# Mutational analysis of a nanobody designed against FlgB

The target is the flagellar basal body rod protein FlgB from Oxalobacteraceae.

Target sequence: MFDLFSGQAKPRFHERALGLRAYRQELLASNIANADTPGYKAVDIDINGAIKNGANVDSGVELKYEVQSQGNIDGNTVDMDIARQKFAENALLYEFEVDRVKGFYKSMDDLLKNTPTR

Starting nanobody, numbered sequentially along the chain: QVQLVESGGGSVQAGGSLRLSCAASGQTSDLLAYGWFRQAPGKEREGVAALRAPPRKEYYADSVKGRFTVSLDNAKNTVYLQMNSLKPEDTALYYCAATKTVSLTGLSPSSYSYWGQGTQVTVSA

Predicted starting complex, target first:
Amino acid sequence: MFDLFSGQAKPRFHERALGLRAYRQELLASNIANADTPGYKAVDIDINGAIKNGANVDSGVELKYEVQSQGNIDGNTVDMDIARQKFAENALLYEFEVDRVKGFYKSMDDLLKNTPTR
Amino acid sequence: QVQLVESGGGSVQAGGSLRLSCAASGQTSDLLAYGWFRQAPGKEREGVAALRAPPRKEYYADSVKGRFTVSLDNAKNTVYLQMNSLKPEDTALYYCAATKTVSLTGLSPSSYSYWGQGTQVTVSA
């Protein structure tokens, strides 16, 4: 929701999507950093579901812990290749959301600057 | 719906220690962060310490860094504030707070949705 002109939902929706992707990036970075930590469980969120539910301000974020079916001796559930892949994908989508937010503000800025003030 | 109940407040001489507890009950499985706040008479409520997990991230006000430690016992849904080397300026009503939102990143009271009733901490010179 962008409150400057009408409280439109699009800027706030994309800003919430940025926040969720930033949080997910922290989770994915933690998975990578703890790939050798005994007992650590890889954690993620349903990023698409969480973004969709972002229209409901203050809704919680469901965490998804990886539980290995094979029984790892140290209890760690991190698959480094999967964690790195998810991290890279989320980073790209984060940059895409940044570009959308920048484009919206640039359009509003150009409108204000091009309005006759004389 | 989440209820928070603080305990462990009291009076202590400067240099002493106290441990505050905050028991959470209700729908606690979605909680992402707990925070400790304090309010001295005539002052605004200020953030003291917070813990967000996962991933585990701790936040401290500059005035308490190195003296206070926040921790969480997930099995008991209880967050703790260990307060060491207490000073008279730490005297305040201490509140526990919690939130389910991902937008929480620090010690801002406006980021927290659930609040306890507070527990008094008094530090005498």

All structures and effects on binding are computed rather than measured, and are best read as plausible estimates.

## P55R

The CDR2 mutation P55R makes predicted binding far weaker, so the starting design remains the incumbent. The proline rests against target E26 and L27, whereas the arginine variant cannot be placed reliably. A long, charged side chain probably fits this helical surface less well than a compact ring, even with a glutamate nearby.

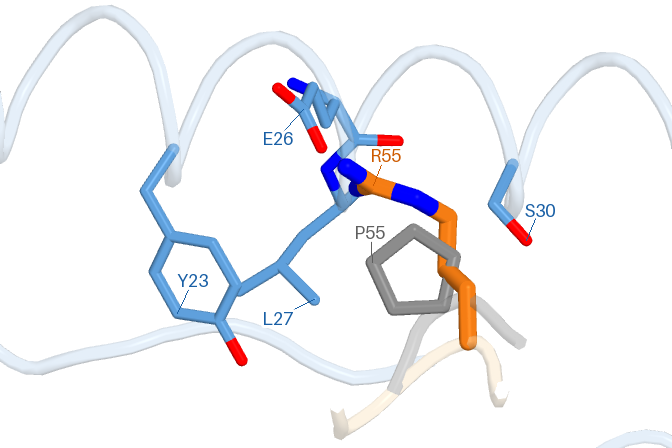
P55R overlaid on the incumbent's pose near target Y23, E26, L27 and S30, with the old side chain gray, the new one orange and target residues blue. Throughout, dashed lines are the polar contacts of just the one model drawn; the text goes by what most predictions agree on, which may be fewer bonds.

## P54Q and V102M

Combining P54Q with V102M gives a much poorer predicted binder. In the incumbent, P54 touches target L27 and L63 and hydrogen-bonds through its backbone to Y23, while V102 in CDR3 meets target L20, Y23 and V61. The variant has no dependable pose. Either longer side chain could crowd this largely hydrophobic patch.

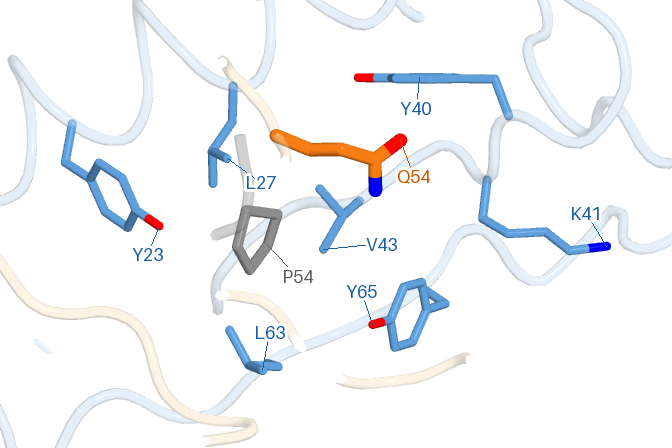
P54Q among target residues including Y23, L27, L63 and Y65.

## A53R and P54V

With A53R and P54V, predicted affinity rises, and this variant becomes the incumbent. Binder position 53 has no stable target contact before or after. V54 keeps the backbone hydrogen bond to target Y23 and the contact with L63, but leaves L27. The pose shifts, and binder T101 gains a contact with target G60. Removing the proline may let the loop settle differently, though this pair alone cannot assign the credit.

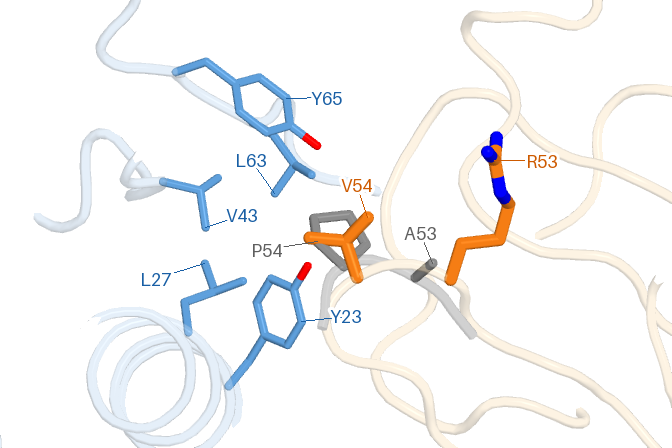
P54V and A53R with target Y23, L27, V43, L63 and Y65.

## L32Y, R52K and T101S

Together, L32Y, R52K and T101S are predicted to be strongly deleterious. The incumbent's L32, in CDR1, contacts target L63, and its T101 contacts target G60. Its R52 lies against target Y23 and forms a salt bridge with E26. Lysine retains the charge but lacks arginine's flat guanidinium group, and tyrosine is bulkier than leucine. Either difference could matter, but no trustworthy pose emerges to distinguish them.

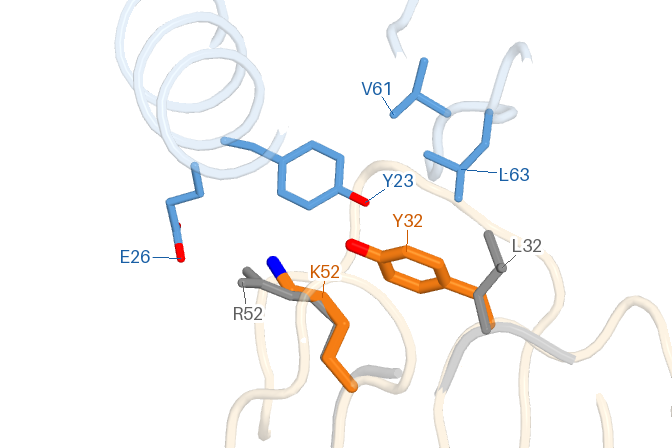
R52K and L32Y superimposed on the incumbent's pose, with target Y23, E26, V61 and L63.

## T101E, S110G and S111A

The modelled interaction gets much weaker with T101E, S110G and S111A. Beforehand, binder T101 sits against target G60, binder S110 hydrogen-bonds to target D58, and binder S111 grazes the same aspartate. Afterwards the binding mode is uncertain. Placing a carboxylate near this acidic target loop is one plausible cause, and added flexibility from glycine is another.

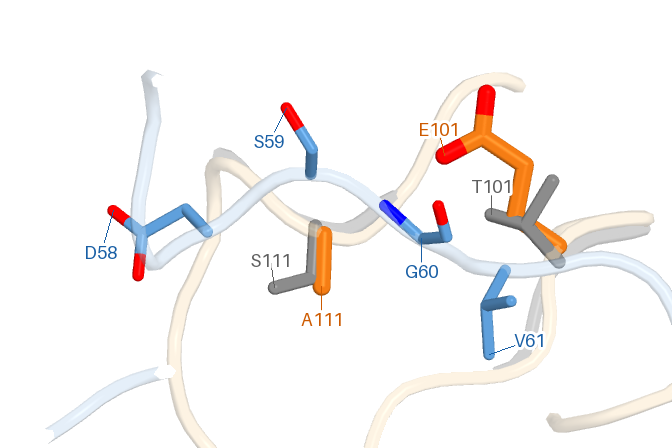
T101E and S111A overlaid on the incumbent's pose beside target D58 to V61.

## R56P, E58T and T99D

R56P, E58T and T99D yield a better predicted binder, and all three are carried forward. None of these binder positions engages the target steadily in either form. Elsewhere, binder T101 takes over from V102 in packing against target V61, and binder S108 gains a hydrogen bond to target D58. The benefit is presumably indirect, perhaps through loop shape, and cannot be traced to one mutation.

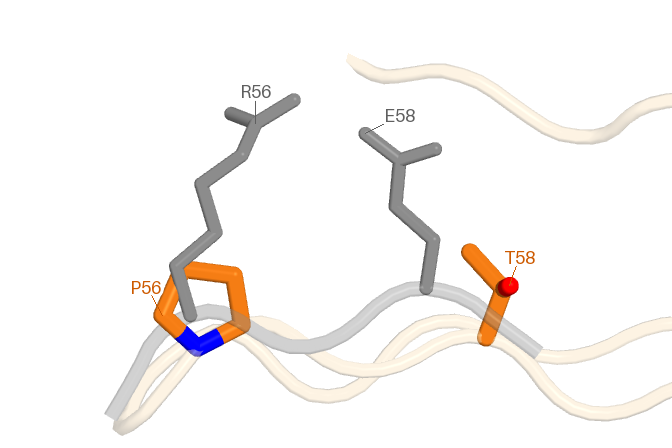
R56P and E58T, with no target residue near enough to draw.

## L32I and S110K

The pair L32I and S110K is predicted to be neutral, and the incumbent stays. Isoleucine preserves leucine's hydrophobic contact with target L63. Lysine lies against target D58 without the serine's hydrogen bond, and binder L104 loses contact with target Y23, at no evident net cost.

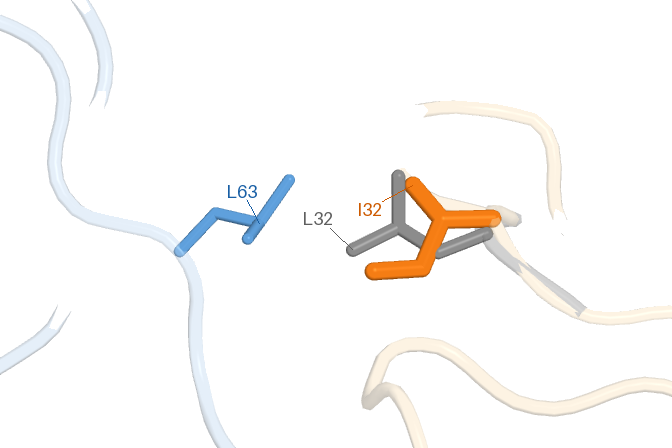
L32I beside target L63.

## L104I and S110K

L104I with S110K leaves predicted affinity about the same, and neither is retained. Both isomers at binder position 104 cover target G19, L20 and Y23, suggesting that this helix face accepts either branching pattern. Binder K110 again replaces the hydrogen bond to target D58 with simple packing.

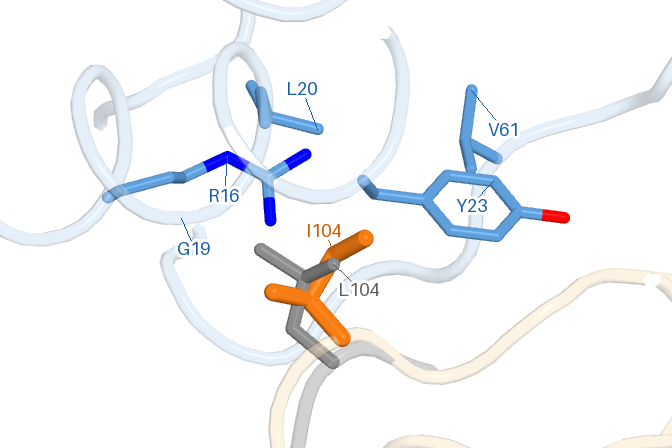
L104I with target R16, G19, L20, Y23 and V61.

## V54P

Predicted binding is weaker after the reversion V54P, so valine stays. Proline keeps the backbone hydrogen bond to target Y23 and the contact with L63, and regains L27. Neighbouring binder P55, however, loses target L27, while binder T101 picks up target E62. This isolates an advantage of valine over proline in the current background, possibly because the ring restricts how CDR2 lies against the helix.

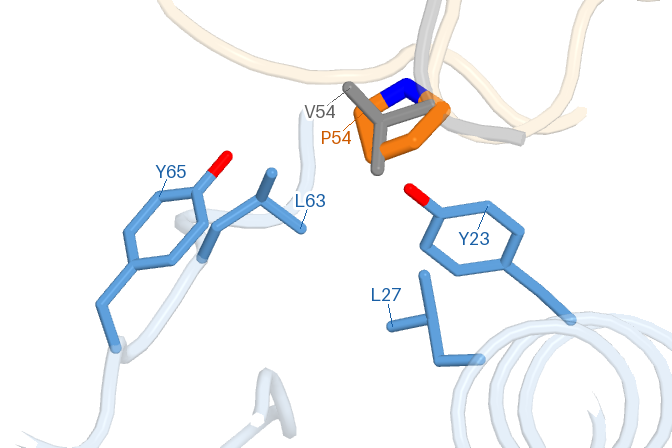
V54P with target Y23, L27, L63 and Y65.

## S111N

S111N has little effect on predicted binding and is not adopted. Asparagine, like serine, only brushes target D58. Binder S108 and S110 both lose their hydrogen bonds to that aspartate, which suggests that these bonds contribute little.

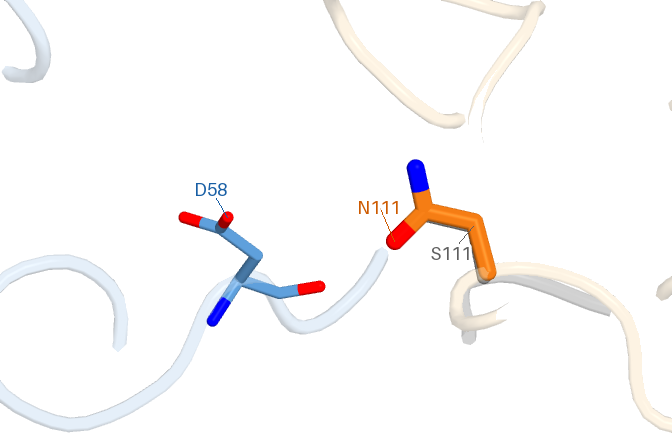
S111N beside target D58.

## V54D

With V54D, the modelled interaction is about as strong as before, and the incumbent is kept. Aspartate retains the backbone hydrogen bond to target Y23 and exchanges packing against L63 for a hydrogen bond to Y65. The polar contact may offset the lost nonpolar one, so this position apparently need not be hydrophobic.

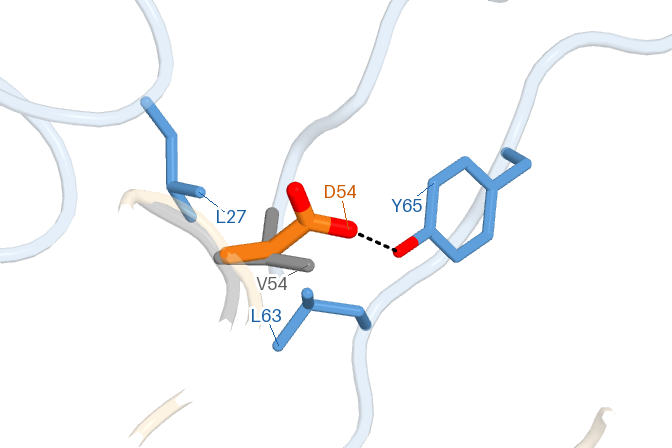
V54D with target L27, L63 and Y65.

## D30S and T58P

D30S and T58P produce a comparable predicted binder and are not carried forward. Neither binder position, in CDR1 and CDR2 respectively, holds a lasting target contact before or after mutation, consistent with this tolerance.

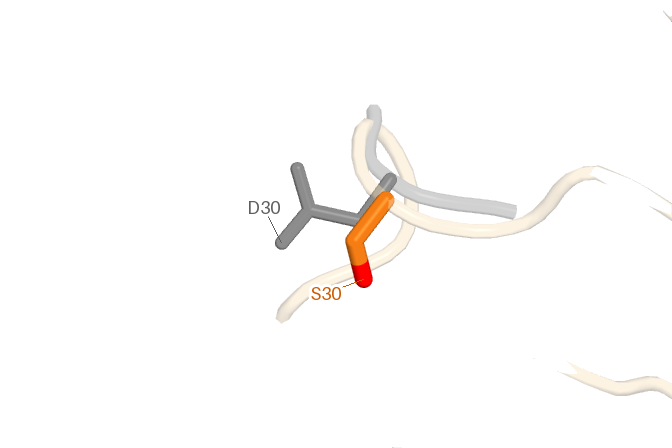
D30S, with no target residue within drawing distance.

## V54I

Predicted affinity holds steady with V54I, leaving valine in place. Isoleucine reproduces the backbone hydrogen bond to target Y23 and the contact with L63, and its extra carbon finds no new partner.

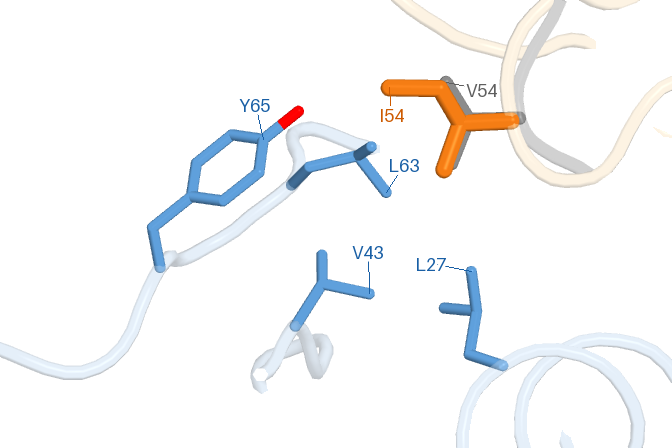
V54I with target L27, V43, L63 and Y65.

## S111D

S111D alone makes predicted affinity fall sharply. The serine has only a glancing contact with target D58, yet the aspartate variant lacks a credible pose. Because the similarly sized, uncharged asparagine is tolerated here, repulsion between the two carboxylates is the likely explanation.

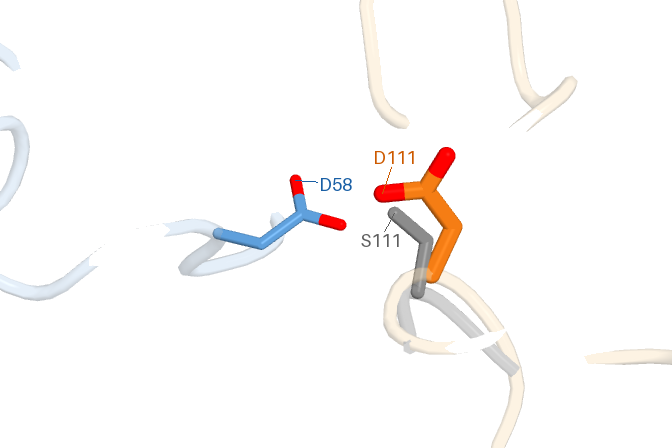
S111D superimposed on the incumbent's pose near target D58.

## G106L

G106L is predicted to be beneficial and joins the incumbent. Neither glycine nor leucine contacts the target consistently. Nearby, binder L104 gains target R16 and leaves Y23, while binder S108 loses its hydrogen bond to target D58. Replacing a flexible glycine may favor a useful CDR3 conformation, although the contacts do not establish the cause.

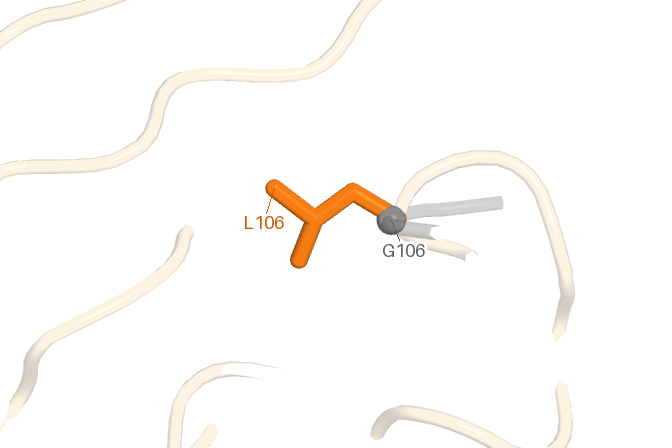
G106L, with no target residue close enough to show.

## V102K, S103H and S110Y

The variant carrying V102K, S103H and S110Y is a far poorer predicted binder. In the incumbent, V102 rests on target Y23 and shares a backbone-to-backbone hydrogen bond with target V61. Binder S103 hydrogen-bonds to the backbone of target D58, a residue that binder S110 also bonds to. The new contacts cannot be modelled with confidence. Burying a lysine or crowding the loop with rings could each be responsible.

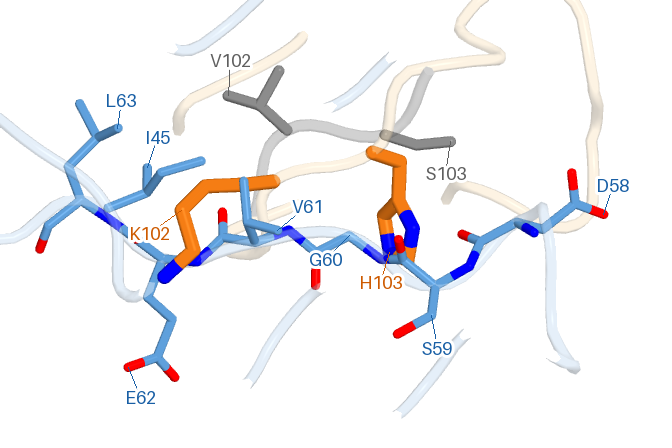
V102K and S103H overlaid on the incumbent's pose, with target I45 and D58 to L63.

## L32I, P55I and S103N

L32I, P55I and S103N greatly weaken the modelled interaction. The original residues contact target L63, target E26 and L27, and the target D58 backbone, respectively, while the variant finds no convincing placement. Since L32I is tolerated alongside S110K, suspicion falls on losing the proline or enlarging the serine.

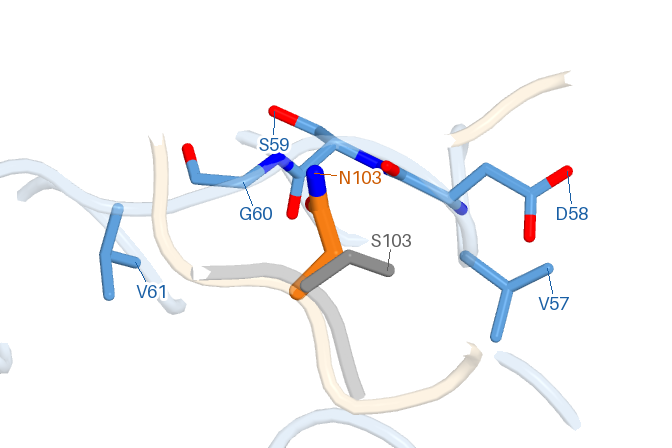
S103N placed on the incumbent's pose beside target V57 to V61.

## S103D and S110R

Predicted binding is far weaker with S103D and S110R, and the incumbent stands. Both serines hydrogen-bond to target D58, S103 to its backbone, and the variant's pose is unresolved. Lysine is tolerated at binder position 110, so S103D seems the likelier cause: aspartate cannot donate a hydrogen bond as serine can, and it brings negative charge close to target D58.

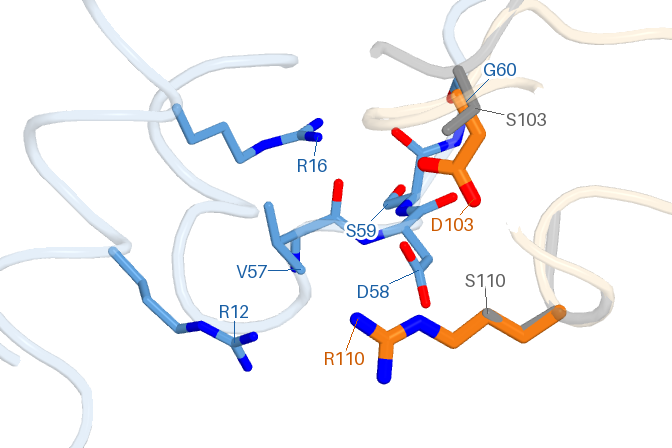
S103D and S110R overlaid on the incumbent's pose, with target R12, R16 and V57 to G60.

## The final design and what FlgB favors

The best design carries A53R, P54V, R56P, E58T, T99D and G106L. Its predicted binding is far stronger than that of the starting nanobody, although confidence in the modelled interface is only moderate.

Final sequence: QVQLVESGGGSVQAGGSLRLSCAASGQTSDLLAYGWFRQAPGKEREGVAALRRVPPKTYYADSVKGRFTVSLDNAKNTVYLQMNSLKPEDTALYYCAADKTVSLTLLSPSSYSYWGQGTQVTVSA

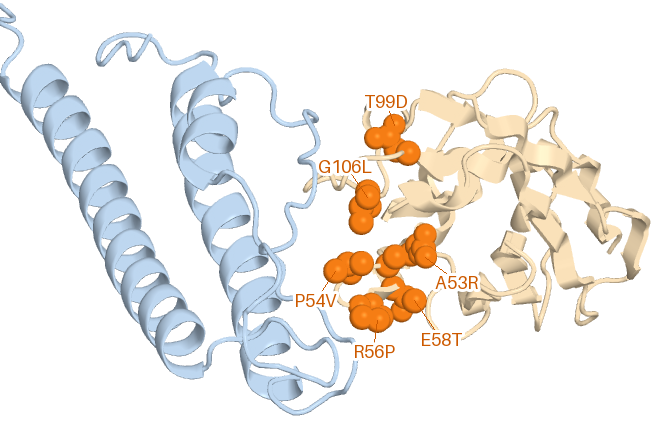
The final complex, with the target pale blue, the binder pale orange and side chains that differ from the start as orange spheres.

Against the target helix, the predictions favor keeping binder R52 for target Y23 and E26, and the compact binder P55 for target E26 and L27. They also favor aliphatic residues in CDR3, with V102 on target Y23 and leucine or isoleucine at binder position 104 over target G19 and L20. The evidence for R52 and V102 rests on their contacts and on combined mutations only.

Along the target loop, L63 is met by leucine or isoleucine at binder position 32 and by valine or isoleucine at 54. Aspartate also serves at 54, whose backbone bonds to target Y23, whereas proline does less well. Small hydroxyl-bearing residues suit the rest of this loop: binder T101 lies on target G60 and V61, and binder S103, T105 and S110 bond to target D58, though the S110 bond appears dispensable.

The predictions disfavor negative charge near target D58, most clearly at binder position 111, as well as arginine at 55 and, less certainly, larger side chains at 101 to 103. They also reward some residues with no steady target contact, such as binder L106, probably through the shape these give the binding loops.